The target is a bacterial lipoyl-binding domain-containing protein.

Target sequence: MAYITMAAMYPTMTSGKVDEFLVDIGDTIKKGMPVAEIVAEGYFTLISEYTGTIKEIYVGEGEYVEVDTPIIEIEEEEGE

Starting antibody Fv, with VH and VL each numbered sequentially: VH: EVQLQESGAELMKPGASVKISCKATGYEGEVNIMEWIKQRPGHSLEWIGEIFVDSGLTYYNEKVKGKVTFTADASSNTAYMQLSSLTSEDSAVYYCARQEPPLYYWGQGTTLTVSS VL: DIELTQSPATLSVTPGDSVSLSCRASQSVSYFLHWYQQKSHESPRLLIKYVSIRLSGIPSRFSGSGSGTDFTLSINSVETEDFGVYFCQQDNQQPLTFGGGTKLDIK

Here is the predicted structure of the unmutated complex.
């Protein structure tokens, strides 16, 4: 299992808001694909560091989330 | 629902300056950035730059250096674009737009005609 | 600046035909490639964001694919309402840039 967390988009960031998810549970994603739009001091796009299937999404759109909090659970592809 | 209303069409002479406005209504987000795009007849769309309406911070396409100045009035949620030293190359439709992202909300366009 | 090259410049088709519109970037834009439709005397309308994500209300006959430098907008069974100019746009880096457009004409 792998987790996409709220990434620090700039050095002093402590939290961000998930403005919109670009993926749903069951979607197949590849490394580099955008998965969410994040609002902090500007718009940022959260990208996946993993290739696999979205298994769960832990937060809702509009929620503020501290940096490093898990947002999306991914089942990675075997034989990576 | 965000709506962007631009000022009306302008007919200008070479060498003059013009100021185009874009008023946003229905905006409730934390990020207040207005984008500006130029479209000449028979040409593609060209990104001019953006202004952070609340702070006044600006970013310009290098290609418009010295031609364009952005300002904003945060209390009225209105962005302004001033074009100076007008030439026929400035004749175009000018759009304001907002990202959601990407560029999703567009003004109706302001037609600028520069003729002698 | 990232140059986006669209081809062909013009397509003339009969309703019911299927078409593919090409957009090629001069360097990788990853998945930060979006498609717009512009009809005469109207503002651009966002159709597809991030290569393949159709906006709400956009007919399923529109689809997008690609990554990196080569991207395609496909329209299955073109309808008369689809005529207009189609632009690709990247926001992987500033300045934001647009392709030259493909004009879709109905025969």
């Amino acid at each position: 299992m792998a987790y996409i967390t709220m990434a620090a988009m700039y050095p002093t960031m402590t939290s961000g808001k998930v403005d919109e998810f670009l993926v749903d549970i069951g979607d197949t994603i590849k490394k580099g694909m955008p998965v969410a739009e994040i609002v902090a001091e500007g718009y940022f796009t959260l990208i996946s560091e993993y290739t696999g299937t979205i298994k769960e999404i832990y937060v809702g759109e509009g929620e503020y989330v501290e940096v490093d909090t898990p947002i999306i659970e991914i089942e990675e592809e075997e034989g990576e | 629902e965000v709506q962007l209303q631009e000022s009306g069409a302008e007919l200008m002479k070479p060498g003059a300056s013009v100021k185009i406005s874009c008023k946003a209504t229905g905006y409730e987000g934390e990020v207040n950035i207005m984008e500006w795009i130029k479209q000449r007849p028979g040409h593609s769309l060209e990104w001019i730059g953006e202004i952070f309406v609340d702070s006044g911070l600006t970013y310009y396409n290098e290609k418009v250096k010295g031609k364009v100045t952005f300002t904003a009035d945060a209390s009225s949620n209105t962005a302004y674009m001033q074009l100076s030293s007008l030439t026929s190359e400035d004749s175009a439709v000018y759009y304001c737009a907002r990202q959601e992202p990407p560029l999703y909300y567009w003004g109706q366009g302001t037609t600028l005609t520069v003729s002698s | 600046d990232i140059e986006l090259t669209q081809s062909p410049a013009t397509l003339s088709v009969t309703p019911g035909d299927s078409v593919s519109l090409s957009c090629r970037a001069s360097q990788s834009v990853s998945y930060f490639l979006h498609w717009y439709q512009q009809k005469s005397h109207e503002s651009p309308r966002l159709l597809i964001k991030y290569v393949s994500i159709r906006l709400s209300g956009i007919p399923s006959r529109f689809s997008g694919s690609g990554s990196g430098t080569d991207f395609t907008l496909s329209i299955n069974s073109v309808e008369t309402e689809d005529f207009g100019v189609y632009f690709c746009q990247q926001d992987n880096q500033q300045p934001l840039t647009f392709g030259g457009g493909t004009k879709l004409d109905i025969k």

Every structure and binding effect described here is computed, and none has been measured.

## Mutant 1: VL S30T+Y50W

In the starting design, VL Ser30 in CDR-L1 only grazes the target's Gly32. VL Tyr50 in CDR-L2 lies against the target's Leu22, Pro34, Glu37 and Thr45, and hydrogen-bonds to Glu37. The swaps add a methyl group to the first and replace the second with tryptophan.

Versus the parent sequence, S30T+Y50W is predicted to be a much weaker binder, and it is dropped. No reliable bound arrangement emerges. Tryptophan is bulkier than tyrosine and lacks its hydroxyl, so a poor fit is plausible, although the two swaps cannot be judged separately.

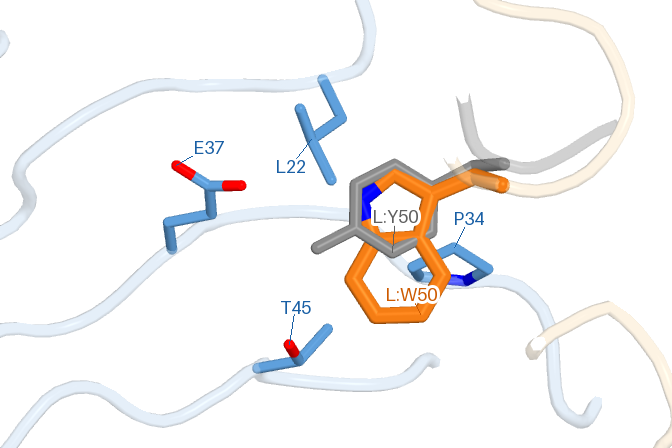
VL Y50W beside the target's Leu22, Pro34, Glu37 and Thr45, with the old side chain gray, the new one orange and target residues blue. Here and below, any dashes link polar atoms that lie close in one sampled model; some don't hold up in repeat predictions, and the text doesn't count them.

## Mutant 2: VL Y50S

Serine keeps a hydroxyl at VL position 50 but removes the ring that rests on the target's Leu22, Pro34, Glu37 and Thr45.

Y50S is predicted to weaken binding greatly, so the parent sequence stands. The mutant cannot be placed on the target with any certainty. A hydroxyl alone is evidently insufficient: the ring probably both covers this surface and carries the hydroxyl out to Glu37.

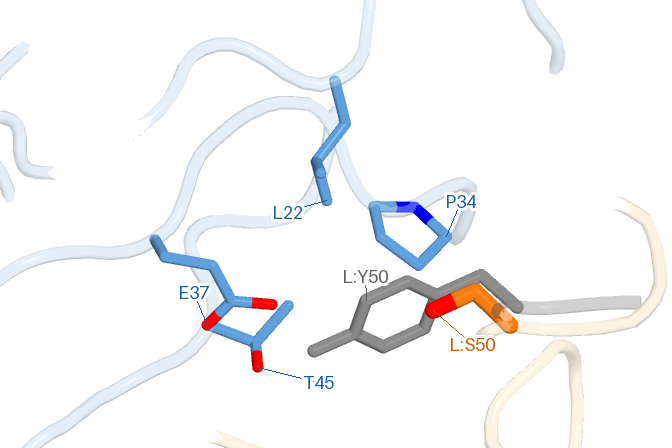
VL Y50S with the target's Leu22, Pro34, Glu37 and Thr45.

## Mutant 3: VL F32Y

VL Phe32 in CDR-L1 sits against the target's Thr45. The swap adds a hydroxyl to the tip of its ring.

By the model's reckoning, F32Y is a weaker binder than the parent sequence, and it is not kept. Its position on the target is uncertain, so there are no contacts to explain the loss. The site may lack room for the hydroxyl, or a partner to repay the cost of taking it out of water.

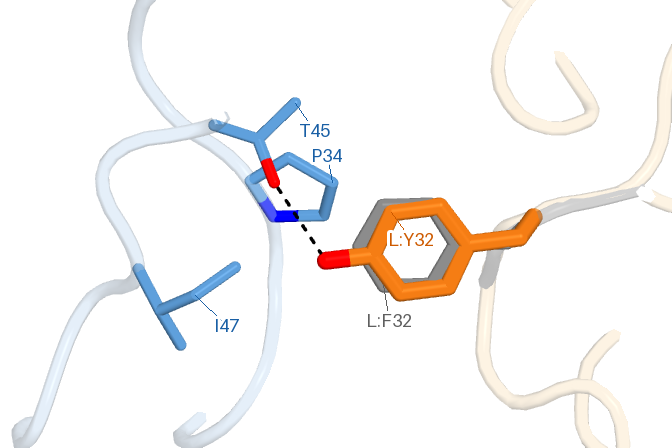
VL F32Y with the target's Pro34, Thr45 and Ile47.

## Mutant 4: VL Y50G

Glycine removes the whole side chain of VL Tyr50, including the ring beside the target's Leu22 and Pro34 and the hydrogen bond to its Glu37.

The predicted affinity of Y50G comes out far behind that of the parent sequence, which is retained. Again no dependable complex is found. Glycine may also loosen the loop, but the similar result with serine suggests that losing the tyrosine is explanation enough.

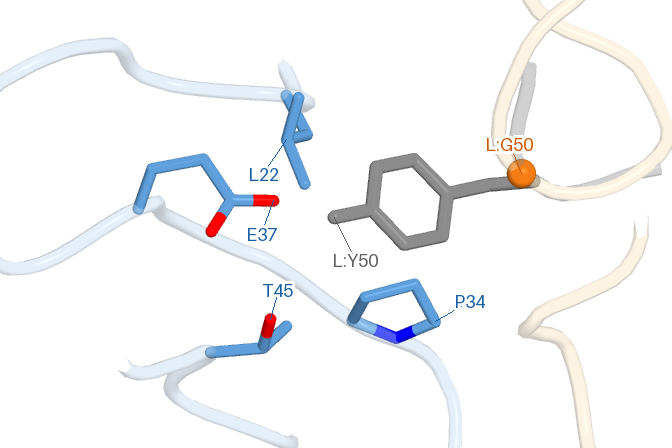
VL Y50G, laid onto the parent sequence's pose, with the target's Leu22, Pro34, Glu37 and Thr45.

## Mutant 5: VH P101V + VL S30G

VH Pro101 in CDR-H3 rests on the target's Glu37 and Tyr43, while VL Ser30 brushes its Gly32. The proline becomes valine and the serine becomes glycine.

Versus the parent sequence, this mutant is expected to be the stronger binder, and it becomes the new parent. VH Val101 meets the same target residues as proline did, and VL Gly30 makes no lasting contact. These contacts do not explain the gain. Either swap could let its loop settle more comfortably, and neither can be credited alone.

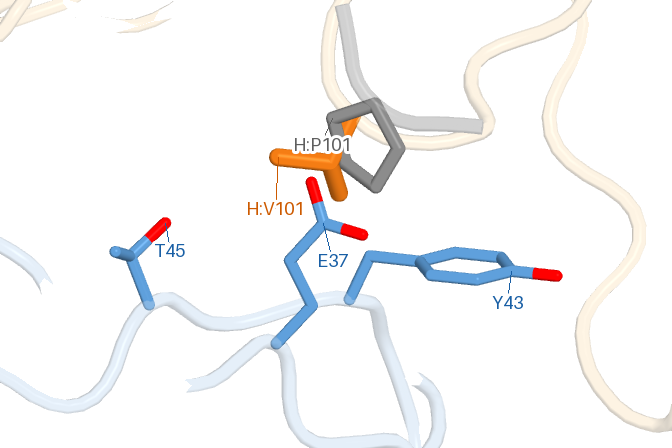
VH P101V with the target's Glu37, Tyr43 and Thr45.

## Mutant 6: VH E30Y

VH Glu30 in CDR-H1 hydrogen-bonds to the target's Tyr64. The swap exchanges a flexible, charged side chain for an aromatic one.

E30Y is predicted to weaken binding and is set aside. VH Tyr30 leans on the target's Val39, but the bond to Tyr64 is gone, and VL Phe32 loses a contact it has in the parent sequence with the target's Ile47. The new packing seems a poor trade for the carboxylate's hydrogen bond, and the change in VL hints that the whole Fv shifts.

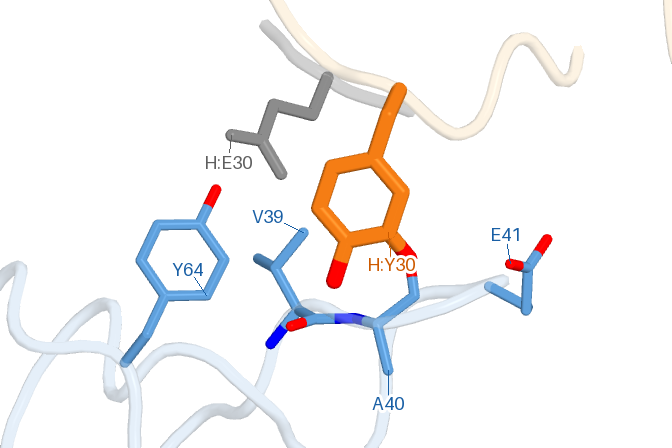
VH E30Y with the target's Val39, Ala40, Glu41 and Tyr64.

## Mutant 7: VH V101P+P102V

VH Val101 lies against the target's Glu37 and Tyr43, whereas its neighbor VH Pro102 has no persistent contact. The swaps reverse their order, returning proline to position 101.

By the model's reckoning, V101P+P102V is a much stronger binder than the parent sequence, and it takes over as parent, with VL Gly30 retained. VH Pro101 now reaches the target's Phe44 as well as Glu37 and Tyr43, while VH Val102 only skims Glu37. Proline restricts the backbone, so moving it may shape CDR-H3 to fit this aromatic stretch more closely. The gain belongs to the pair.

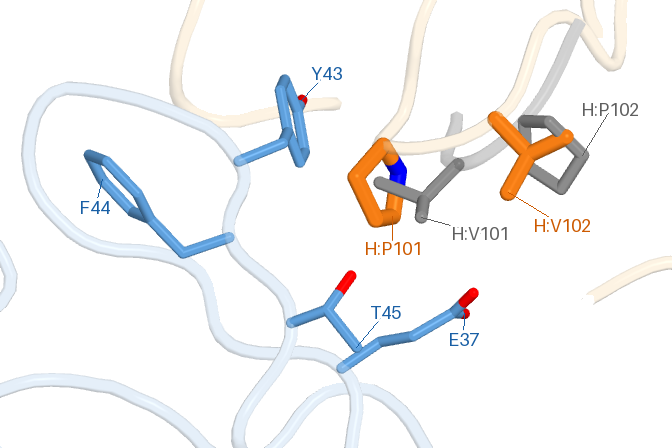
VH V101P+P102V with the target's Glu37, Tyr43, Phe44 and Thr45.

## Mutant 8: VH V102K + VL Y50T

VH Val102 sits at the edge of the target's Glu37. VL Tyr50 keeps its earlier packing and now hydrogen-bonds to the target's Thr45 as well as Glu37. The swaps put a positive charge at the first position and a short, branched alcohol at the second.

The computed affinity of this mutant falls far behind that of the parent sequence, and neither swap is kept. No trustworthy binding geometry is obtained. Given the serine and glycine results, losing the tyrosine could account for this, leaving the lysine's effect unknown.

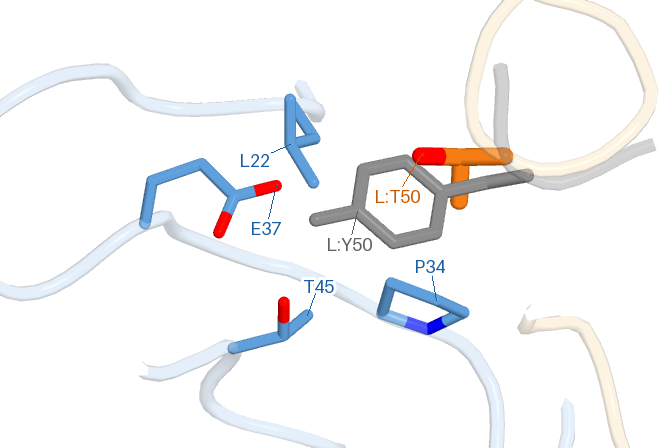
VL Y50T with the target's Leu22, Pro34, Glu37 and Thr45.

## Mutant 9: VH E28T+V102R

VH Glu28 in CDR-H1 has no regular partner on the target, and VH Val102 makes only glancing contact with the target's Glu37. They become threonine and arginine.

Versus the parent sequence, E28T+V102R is predicted to be the weaker binder, and it is discarded. VH Thr28 stays clear of the target, while VH Arg102 forms a salt bridge with Glu37. However, VH Val31 loses its packing against the target's Glu41 and its backbone hydrogen bond to the target's Tyr43, and VH Glu100 also leaves Tyr43. Either swap might have disturbed the loops, and the salt bridge apparently does not compensate.

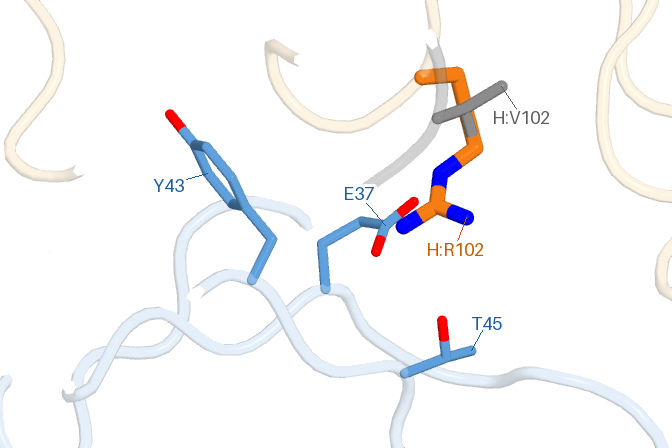
VH V102R with the target's Glu37, Tyr43 and Thr45.

## Mutant 10: VL Y31F

VL Tyr31 in CDR-L1 lies along the target loop formed by Gly32, Met33 and Pro34. Phenylalanine removes only its hydroxyl.

Y31F is expected to weaken binding, so the tyrosine stays. VL Phe31 covers the same residues, and the contacts leave the difference unexplained. The hydroxyl may interact favorably with water or nearby polar groups, but no specific partner is evident.

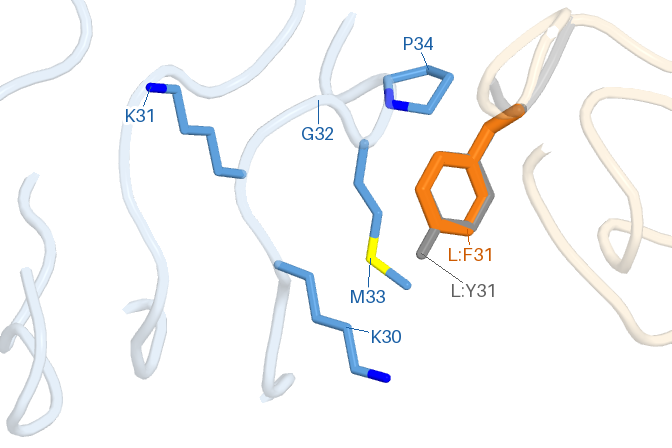
VL Y31F with the target's Lys30, Lys31, Gly32, Met33 and Pro34.

## Mutant 11: VL Y31S

Serine makes the complementary change to VL Tyr31, keeping a hydroxyl and removing the ring that spans the target's Gly32, Met33 and Pro34.

By the model's reckoning, Y31S is a far weaker binder than the parent sequence, and it is not adopted. VL Ser31 reaches only Pro34. Since phenylalanine costs less, the ring probably makes the main contribution, offering a flat face to a loop whose glycine lets it approach closely.

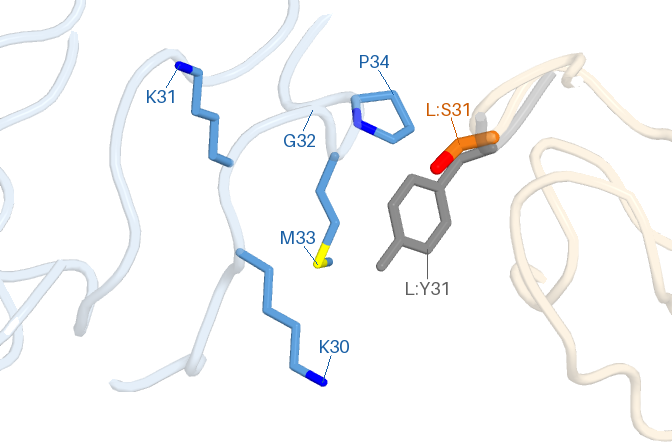
VL Y31S with the target's Lys30, Lys31, Gly32, Met33 and Pro34.

## Mutant 12: VH Y104Q

VH Tyr104 in CDR-H3 hydrogen-bonds to the target's Glu37. Glutamine is also polar, but is smaller and more flexible.

The predicted affinity of Y104Q comes out ahead, making it the new parent sequence. VH Gln104 has no sustained contact with the target. Elsewhere, VH Glu30 gains packing against the target's Lys17 and a backbone hydrogen bond to its Tyr43. Removing the ring may let the Fv seat itself better, and VL Tyr50 still supplies Glu37 with a hydrogen bond.

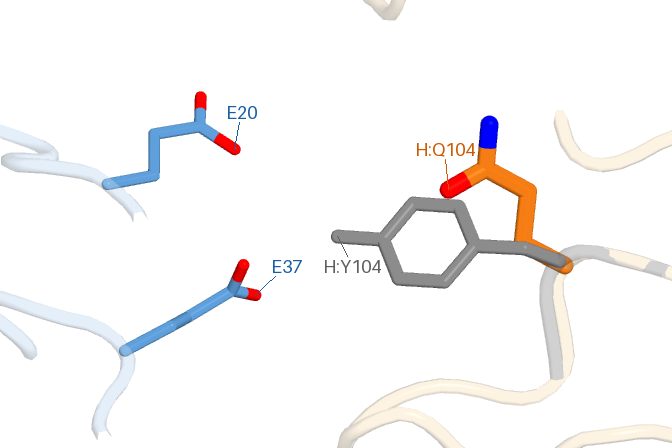
VH Y104Q with the target's Glu20 and Glu37.

## Mutant 13: VH P101A

VH Pro101 nestles against the target's Glu37, Tyr43 and Phe44. Alanine offers less surface and frees the backbone.

Versus the parent sequence, P101A is computed to be the weaker binder, and proline is retained. VH Ala101 touches only Glu37, and VH Glu30 loses its backbone hydrogen bond to Tyr43. Valine at this position did reach Tyr43, so alanine is probably too small, though lost rigidity may contribute.

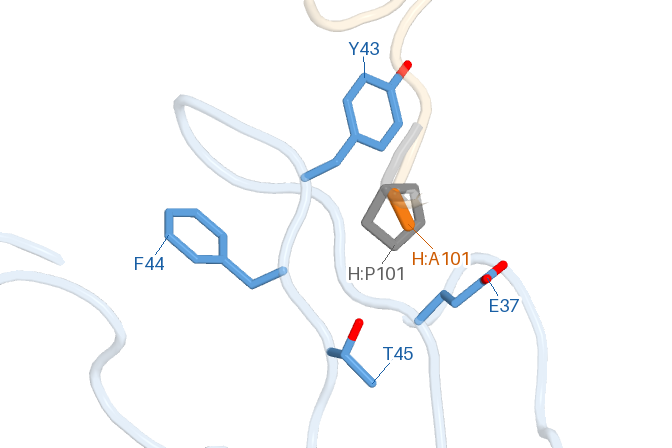
VH P101A with the target's Glu37, Tyr43, Phe44 and Thr45.

## Mutant 14: VL Y50S

The serine swap is now made in a parent sequence carrying VH Val102, VH Gln104 and VL Gly30. Here VL Tyr50 covers the target's Leu22, Pro34, Glu37 and Thr45, and hydrogen-bonds to the last two.

Y50S is again predicted to weaken binding greatly and is left behind. As before, no credible complex results. The gains made elsewhere do not appear to reduce the dependence on this tyrosine.

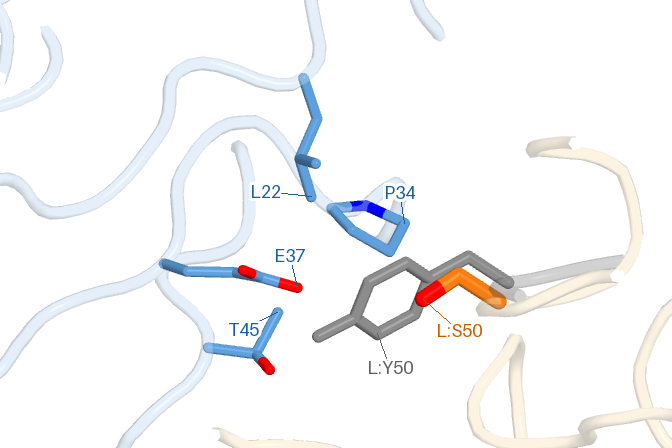
VL Y50S with the target's Leu22, Pro34, Glu37 and Thr45.

## Mutant 15: VH E100V + VL F32D

VH Glu100 in CDR-H3 lies against the target's Tyr43, and VL Phe32 against its Thr45 and Ile47. One swap removes a negative charge and the other introduces one.

By the model's reckoning, this mutant is a much weaker binder than the parent sequence, which remains unchanged. VH Val100 still meets Tyr43, but VL Asp32 has no stable contact, and VH Glu30 no longer packs against the target's Lys17. Aspartate is the likelier cause, being short and charged beside a largely nonpolar patch, although neither swap is tested alone.

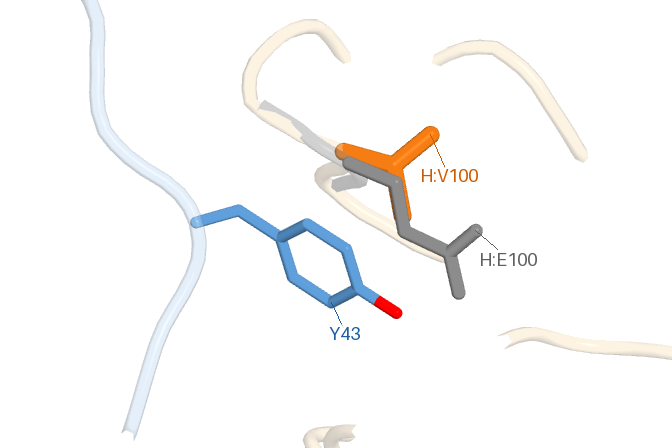
VH E100V with the target's Tyr43.

## What the target asks of a binder

The best design overall is mutant 12, which differs from the start by VH P102V+Y104Q and VL S30G. It is predicted to bind much more strongly than the starting design, with a confidently modelled interface.

Final sequence: VH: EVQLQESGAELMKPGASVKISCKATGYEGEVNIMEWIKQRPGHSLEWIGEIFVDSGLTYYNEKVKGKVTFTADASSNTAYMQLSSLTSEDSAVYYCARQEPVLQYWGQGTTLTVSS VL: DIELTQSPATLSVTPGDSVSLSCRASQSVGYFLHWYQQKSHESPRLLIKYVSIRLSGIPSRFSGSGSGTDFTLSINSVETEDFGVYFCQQDNQQPLTFGGGTKLDIK

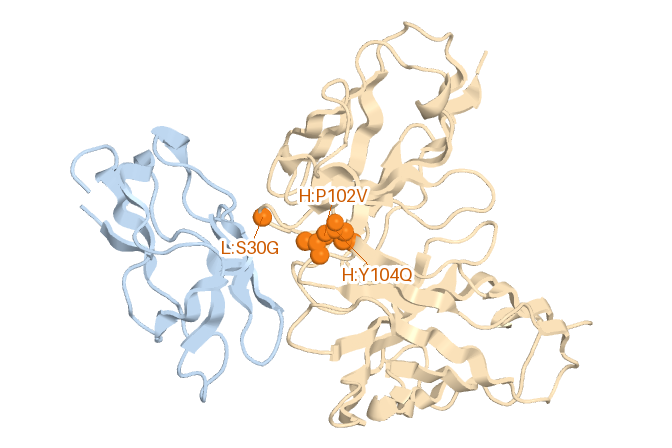
The final complex, with the target pale blue, the binder pale orange and the side chains that differ from the start as orange spheres.

In VL, the predictions favor an aromatic core. Tyr50 covers the target's Leu22 and Pro34 and hydrogen-bonds to its Glu37 and Thr45, and every mutant replacing it fares far worse. VL Tyr31 suits the target's Gly32–Pro34 loop, and VL Phe32 suits its Thr45 and Ile47. Beside these, VL Lys49 forms salt bridges with the target's Glu20 and Glu37, and VL Ile53 rests on its Leu22, though neither position was varied.

In VH, they favor a close fit around the target's Tyr43. VH Pro101 packs there and against Phe44, helped by VH Glu100, while the backbones of VH Glu30 and Val31 hydrogen-bond to Tyr43. Glutamate suits VH position 30, where it forms a salt bridge with the target's Lys17 and a hydrogen bond with its Tyr64. The retained swaps, VH Val102, VH Gln104 and VL Gly30, make little or no contact, so any benefit they bring is probably indirect.

The predictions argue against shrinking the VL aromatics or VH Pro101, interchanging tyrosine and phenylalanine at VL positions 31 and 32, or placing tyrosine at VH position 30. They also give no support to adding partners for the target's Glu37 at the expense of the fit around its Tyr43.